Designing a minibinder against an anti-sigma factor antagonist

A phenylalanine on a loop is the landmark of this site on an anti-sigma factor antagonist from Synechococcales. Neighbouring helices add hydrophobic surface, polar hydroxyls and an arginine. All structures and binding effects here are model predictions, and experiments might show something different.

Target sequence: MTQTASIRSDDVLESDGAIKLRKVILSGRLDMLGMEEIALKLTSLTAIKPLPVILDLRDVSFLASIGIRSIISSARALDQKGGRMVLLLGTNELVKATLESTGIDDVIPMVSDEDQAERDALARGSIDGATPA

Starting binder, 67 residues: MFYIREAYRKMSPEERQKVYDYIKEAIDFARKEIRELEEEGEEDGEDIKIVKKFLNFFLLLLALIQN

Predicted structure:
């Protein structure tokens, strides 16, 4: 396929208009060319505000090592701001295996169910080591 | 992952070719990336460690589907 990478977002808002949750949807090939096309927007969507973020990889067809490095970098930047990233995976077993092979699932939660991704991004349940306020 | 060879063998020839092409492309990309990182003096950085894990995985996967 000659498809390039693309990126879009879908924000879930609180009643006062504040962003409750940001869904960042990646599609296509996350290789060198693909990452060049989306890098600026990926940074702006993930690394500026301390949001709960779902990074949706269900439509990714190829995930090269530069794509993995970029995802880790985005998650770290978001964490440093006080946000939290969850990866949403689809049915592409090679993409899933790729992510697991690098140990990314030890750093960024990965789920295959969209409702679970939303719950995990919004909640601090099983991984909250601090007393709730 | 330990069952990938069995799954691969049950695929159609077209599906097997797509999986093989993915693996080969992933390996080629990773090798290029390692060379670039070494030329930049990053041979002990976090980035090259990630790429080497990626490469080792796909090399093992390639060996698995060829046997």
């Amino acid at each position: 396929m000659t498809q390039t990478a693309s990126i879009r977002s879908d924000d879930v808002l609180e009643s006062d208009g504040a962003i409750k949750l940001r869904k960042v949807i990646l599609s296509g090939r996350l290789d060198m060319l693909g990452m060049e096309e989306i890098a600026l927007k990926l940074t702006s969507l993930t690394a500026i505000k301390p949001l709960p973020v779902i990074l949706d990889l269900r439509d990714v067809s190829f995930l090269a090592s530069i794509g993995i490095r970029s995802i880790i970098s985005s998650a770290r930047a978001l964490d440093q701001k006080g946000g939290r990233m969850v990866l949403l995976l689809g049915t592409n077993e090679l993409v899933k295996a790729t992510l697991e092979s690098t140990g990314i699932d030890d750093v960024i939660p990965m789920v295959s169910d969209e409702d679970q991704a939303e719950r995990d991004a919004l909640a601090r349940g099983s991984i909250d080591g601090a007393t709730p306020a | 992952m330990f069952y990938i060879r069995e799954a691969y063998r049950k695929m159609s020839p077209e599906e097997r070719q797509k999986v093989y092409d993915y693996i080969k492309e992933a390996i080629d990309f990773a090798r290029k990336e390692i060379r670039e990182l070494e030329e930049e003096g990053e041979e002990d950085g976090e980035d090259i460690k990630i790429v080497k894990k990626f490469l080792n995985f796909f090399l093992l996967l390639l060996a698995l589907i060829q046997n």

The binder's second helix lies along target Phe62 and reaches Ser65 and Arg69. Its third helix covers target Ile68, Ile72, Thr98 and Thr102. Each design makes replacements in the parent, the best binder so far.

1. Problem: What does Phe29→Glu do in helix 2, where the ring rests on target Asp31 and Ala64? Solution: The design is predicted to bind better and becomes the parent. Glutamate still touches Ala64 and hydrogen-bonds to the backbone of target Met32. A polar group probably suits this spot, despite the negative charge of Asp31.

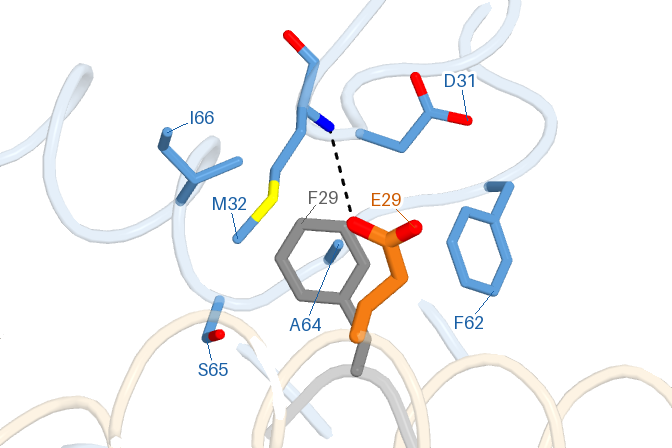
Phe29→Glu, with the old side chain gray, the new one orange and target residues, including Asp31, Met32 and Ala64, blue. Here and below, any dashes link polar atoms that lie close in one sampled model; the text follows the consensus of the predictions, so the two can differ.

2. Problem: Binder Arg31 has no lasting contact, Glu33 engages target Met32, Ser65, Ile66 and Arg69, and Glu36 grazes Met32. On helix 3, Phe54 meets target Ala64, Ser65, Ile68, Thr98 and Thr102. How does Arg31→Glu/Glu33→Asp/Glu36→Gln/Phe54→Ile fare? Solution: It is superior by the score, and all four replacements carry forward. Asp33 retains the hydrogen bonds to Ser65 and the Ile66 backbone, plus the Arg69 salt bridge, while Ile54 keeps most of the packing. Smaller side chains may fit more comfortably, but no replacement can be credited alone.

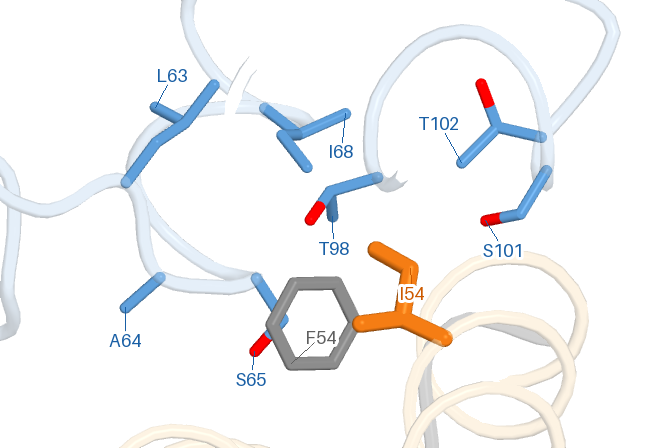
Phe54→Ile among target Ser65, Ile68, Thr98 and Thr102.

3. Problem: What follows from Lys32→Ile/Gln36→Met/Leu37→Gln/Phe58→Arg? Binder Lys32 and, faintly, Gln36 touch target Met32, while Leu37 meets target Arg69 and Phe58 meets Thr98. Solution: Predicted binding is far worse. Met36 lies against Met32 and Arg58 hydrogen-bonds to the target's Leu63 backbone, but binder Glu29 loses its hydrogen bond. Putting a charge in place of a packed ring is one plausible cost.

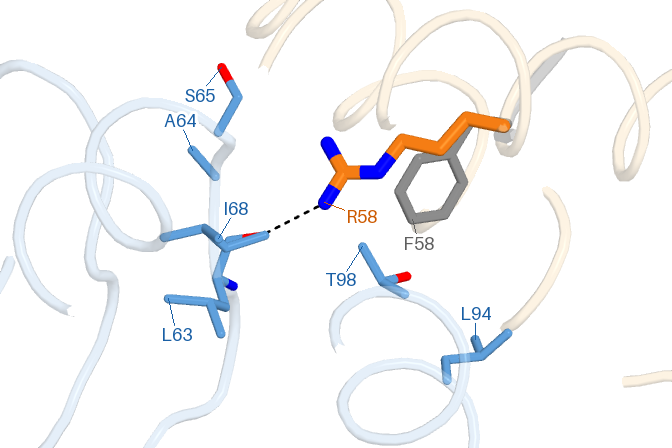
Phe58→Arg near target Leu63 and Thr98.

4. Problem: Binder Tyr22 sits against target Phe62 and Leu94 and hydrogen-bonds to the Leu63 backbone. Ala30 brushes target Ser65, Leu37 meets Arg69, and Ile54 fills the patch around target Ile68. What about Tyr22→Phe/Ala30→Arg/Leu37→Phe/Ile54→Val? Solution: The set is predicted to diminish binding sharply. Arg30 gains hydrogen bonds to Leu63 and Ser65, but Phe22 has no hydroxyl to offer, Phe37 hardly reaches Arg69, and Val54 retains only target Thr102. The lost bond and thinner packing may both contribute.

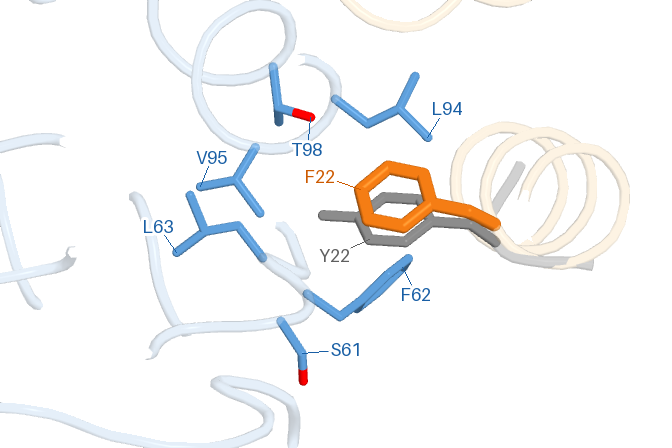
Tyr22→Phe beside target Phe62, Leu63 and Leu94.

5. Problem: How does Glu29→His/Ala30→Thr/Val51→Tyr/Ile54→Asn compare? Binder Glu29 bonds to target Met32, and the other three surround target Ser65. Solution: It is greatly inferior by the score. Thr30 and Asn54 both hydrogen-bond to Ser65, while binder Asp33 loses its own bond there and its salt bridge to target Arg69. The new polar contacts seem a poor exchange for those links and Ile54's packing.

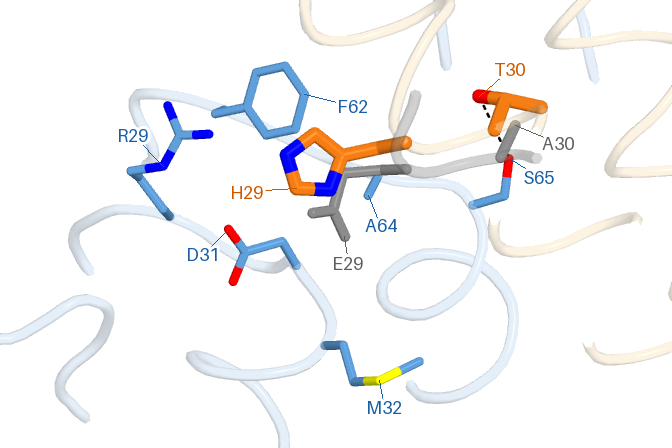
Glu29→His/Ala30→Thr near target Asp31, Phe62 and Ser65.

6. Problem: Binder Glu29 and Lys32 both contact target Met32, whereas Asp44 and Asn56 have no lasting target partner. What does Glu29→Ser/Lys32→Ala/Asp44→Asn/Asn56→Arg do? Solution: Predicted binding is about the same, and the parent stays. Both Met32 contacts disappear, Ser29 only skims the target, and binder Lys53 settles on target Thr102. This suggests that Glu29's hydrogen bond is dispensable.

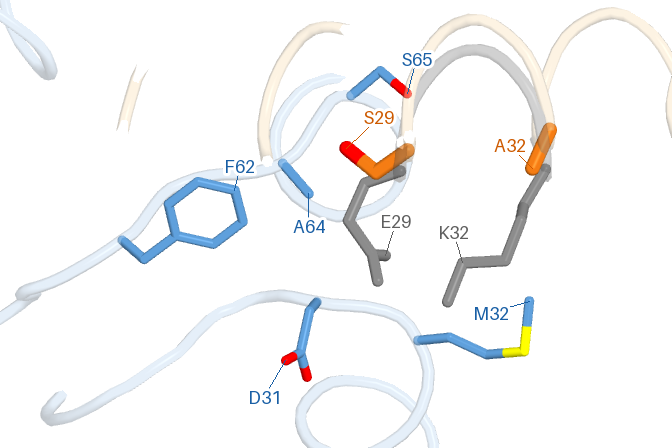
Glu29→Ser/Lys32→Ala beside target Asp31, Met32 and Ala64.

7. Problem: What comes of Asp33→Ala/Ile54→Gln/Phe57→Trp/Phe58→Tyr? Binder Asp33 links to target Ser65, Ile66 and Arg69, and the other three cover the target helix spanning Ala97 to Thr102. Solution: The design is predicted to bind far worse. It cannot be placed reliably on the target, so no new contacts explain the result. Removing the carboxylate while making a packed position polar is a possible cause.

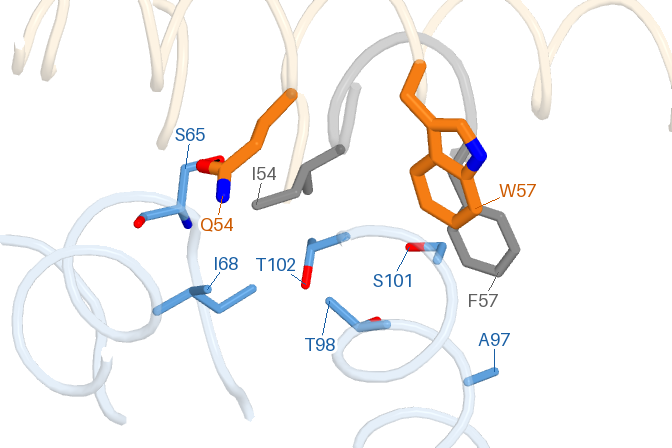
Ile54→Gln/Phe57→Trp with target Ile68, Ala97, Thr98 and Ser101.

8. Problem: Binder Lys32 leans on target Met32, so what does Lys32→Ala do alone? Solution: The design is level by the score and is not kept. Alanine hardly reaches the methionine, suggesting that the lysine's packing adds little.

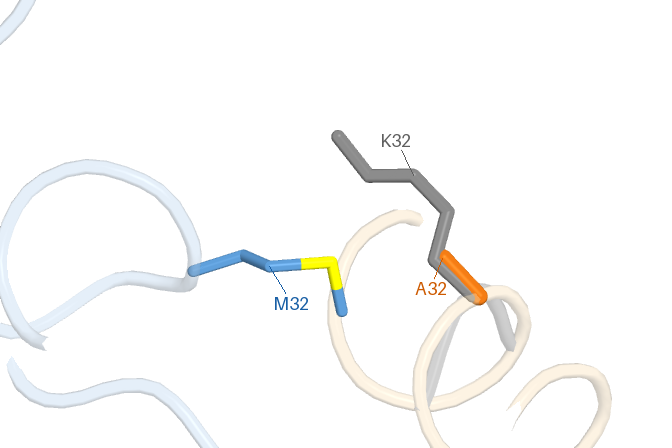
Lys32→Ala next to target Met32.

9. Problem: How does Phe57→Tyr fare where the helix 3 ring covers target Ala97 and Ser101? Solution: Predicted binding hardly moves, and Phe57 stays. Tyrosine covers the same residues, so the shared ring probably supplies the contact and the hydroxyl is simply tolerated.

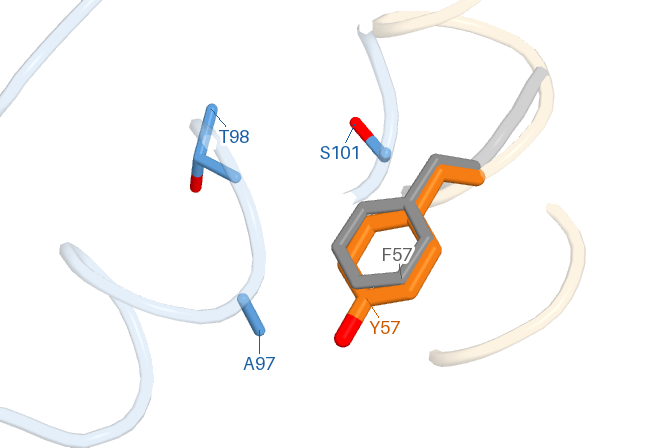
Phe57→Tyr beside target Ala97, Thr98 and Ser101.

10. Problem: Binder Tyr22 holds the target's Phe62 loop, Asp33 and Asp47 form salt bridges with target Arg69, and Lys53 grazes target Ser101 and Thr102. What happens with Tyr22→Val/Asp33→Val/Asp47→Glu/Lys53→Arg? Solution: Predicted binding drops steeply, and the modelled complex is too uncertain to read contacts from. Valine can reproduce neither tyrosine's hydrogen bond nor aspartate's charge, which may loosen two separate parts of the interface.

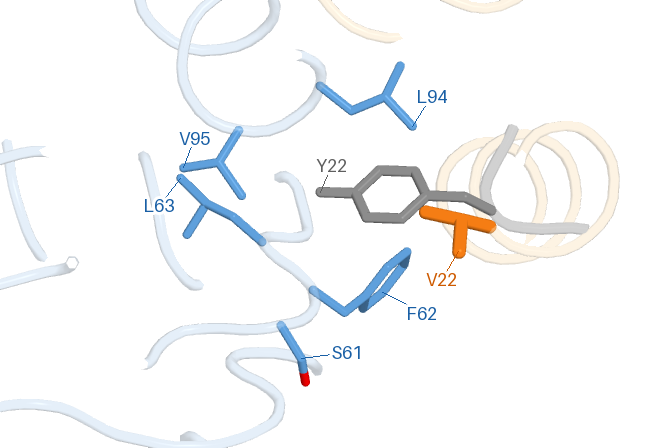
Tyr22→Val near target Phe62, Leu63 and Leu94, with the variant laid onto the parent's pose.

11. Problem: What is the effect of Tyr8→Phe/Arg9→Val/Glu29→Ser/Phe58→Leu? The first two sit on helix 1 without lasting target contact, Glu29 bonds to target Met32, and Phe58 rests on target Thr98. Solution: The design roughly ties by the score, leaving the parent in place. Ser29 and Leu58 touch only lightly, while binder Ile23 gains contact with target Leu94. Position 58 apparently does not require a ring.

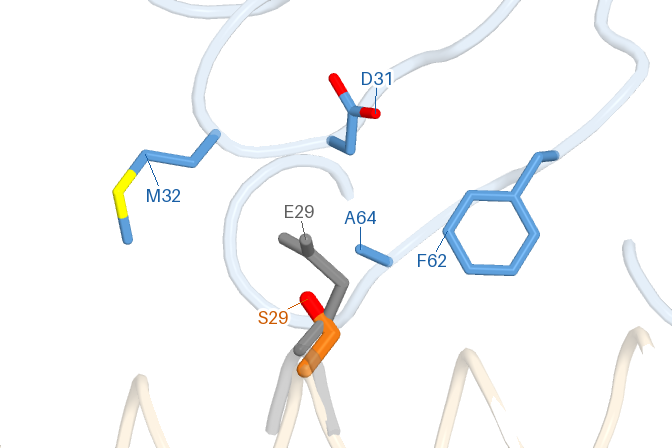
Glu29→Ser near target Asp31, Met32, Phe62 and Ala64.

12. Problem: What does Tyr22→Arg do, given the tyrosine's contacts with target Phe62, Leu63 and Leu94? Solution: This replacement is predicted to diminish binding greatly. Arginine keeps Phe62, loses the other two and brings positive charge close to target Arg29, whose salt bridge with binder Glu25 disappears. Repulsion probably compounds the lost packing and hydrogen bond.

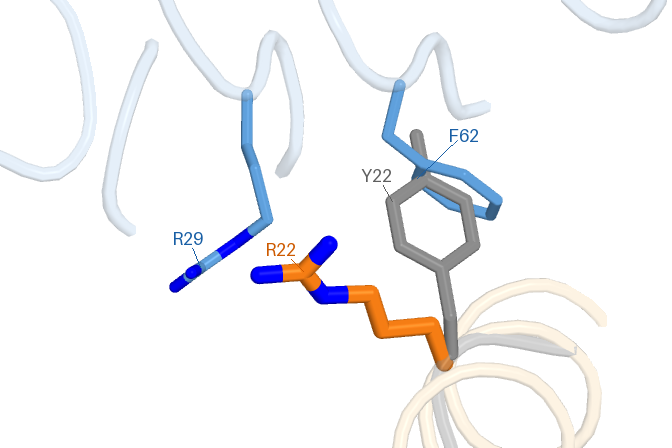
Tyr22→Arg with target Arg29 and Phe62, the old binder laid onto the new pose.

13. Problem: Binder Ile65, late in helix 3, makes no lasting target contact. What follows from Ile65→Val? Solution: Predicted binding is essentially unchanged, and the parent is retained. Valine also stays off the target, which likely explains the tie.

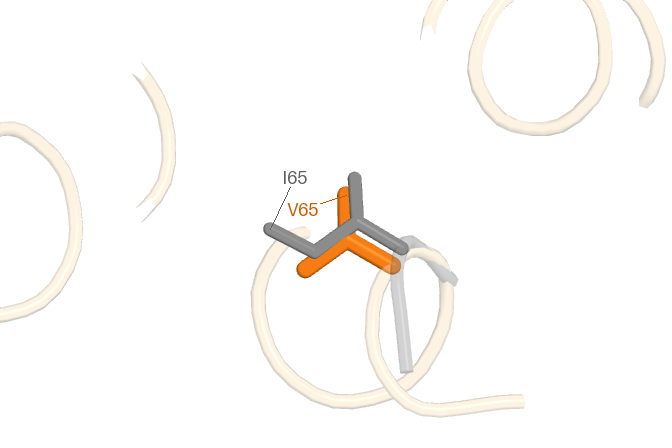
Ile65→Val, with no target residue close enough to draw.

14. Problem: How does Val19→Trp/Gln36→Leu/Val51→Gln/Phe57→Asn perform? Binder Val19 and Gln36 graze target Leu94 and Met32 respectively, Val51 meets target Ser65 and Arg69, and Phe57 covers Ala97 and Ser101. Solution: By the score it is far inferior. Trp19 and Leu36 add packing, Gln51 hydrogen-bonds to Ser65, and Asn57 bonds to the Ser101 backbone but leaves Ala97. Binder Asp33 loses its hydrogen bonds, perhaps because Gln51 competes for the serine, and the missing ring may also hurt.

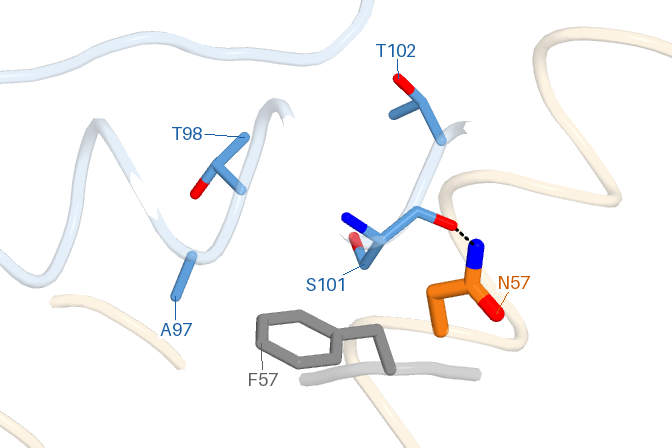
Phe57→Asn beside target Ala97 and Ser101.

15. Problem: Binder Tyr22 bonds to target Leu63, Glu25 and Asp33 pair with target Arg29 and Arg69 respectively, and Lys53 skims target Ser101 and Thr102. What about Tyr22→Trp/Glu25→Asp/Asp33→Glu/Lys53→Tyr? Solution: The design is predicted to bind worse. Both salt bridges survive, Trp22 bonds to the target's Ser61 backbone instead, and Tyr53 bonds to that of Ser101. Binder Ile50 and Phe57 lose target Ile72 and Ala97 respectively, hinting that the bulkier side chains shift helix 3.

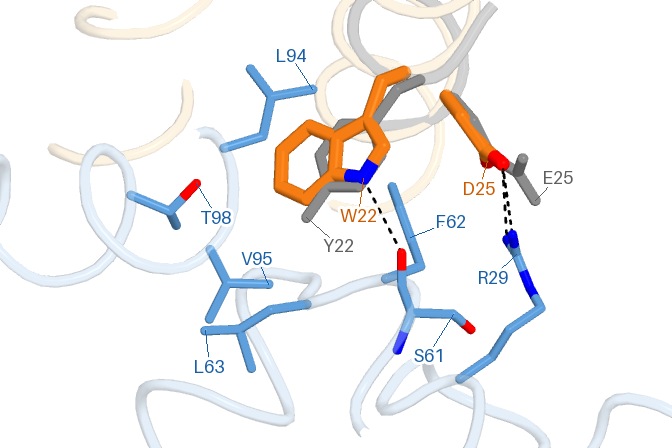
Tyr22→Trp/Glu25→Asp near target Arg29, Ser61, Phe62 and Leu94.

16. Problem: What does Glu29→Val do, where glutamate touches target Asp31, Phe62 and Ala64 and bonds to Met32? Solution: It is predicted to diminish binding. Valine rests on target Ala64 and Ile66, and binder Asp33 loses its bond to the Ile66 backbone. Since serine is tolerated, a hydrophobic group disturbing this polar region is a likelier cause than the lost Met32 bond.

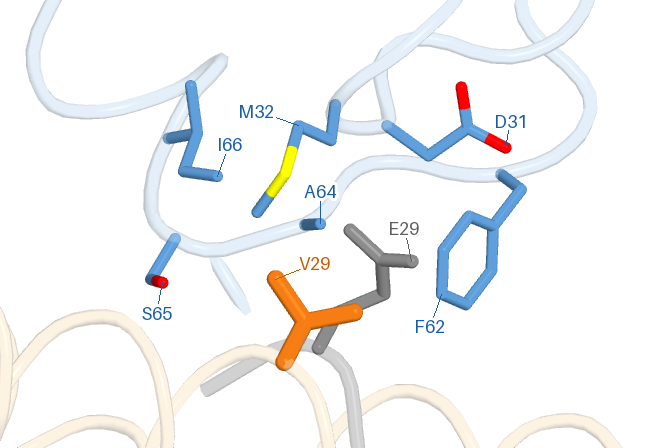
Glu29→Val among target Asp31, Met32, Ala64 and Ile66.

The best overall is design 2, carrying Phe29→Glu/Arg31→Glu/Glu33→Asp/Glu36→Gln/Phe54→Ile. It is predicted to bind far better than the starting binder, with a confidently modelled interface.

Final sequence: MFYIREAYRKMSPEERQKVYDYIKEAIDEAEKDIRQLEEEGEEDGEDIKIVKKILNFFLLLLALIQN

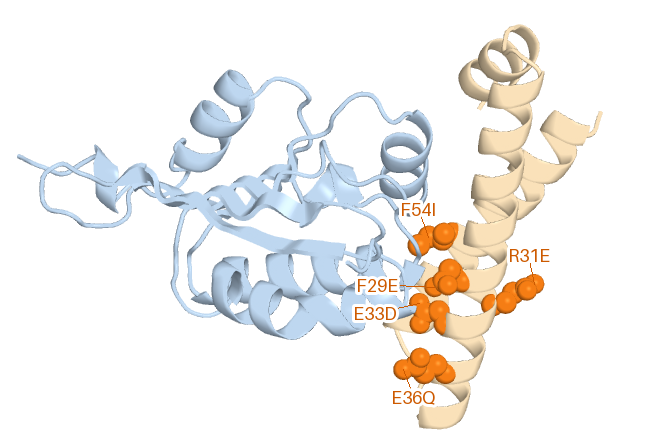
The whole final complex, with the target pale blue, the binder pale orange and side chains that differ from the start as orange spheres.

What does this target want? At its Phe62 loop, the predictions favor tyrosine at binder position 22, combining ring packing with a hydrogen bond to the target backbone. Nearby, binder Glu25 pairs with target Arg29. Binder position 29 does better with glutamate than with phenylalanine or valine, and serine appears acceptable in combination with other replacements.

Around target Ser65 and Arg69, the favored design places carboxylates at binder positions 33 and 47. Every design that removes the acid at 33 or loses one of its hydrogen bonds fares worse, although none isolates that effect. Helix 3 supplies a hydrophobic face of Ile50, Val51, Ile54, Phe57 and Phe58, with tyrosine tolerated at 57 and apparently leucine at 58. Binder positions 32 and 65 accept smaller side chains.

The predictions argue most directly against arginine at binder position 22. More tentatively, since these replacements come in groups, they disfavor arginine at 58 and amides at 51, 54 or 57. Extra hydrogen bonds seem to offer little when they cost hydrophobic packing or displace the bonds of Asp33.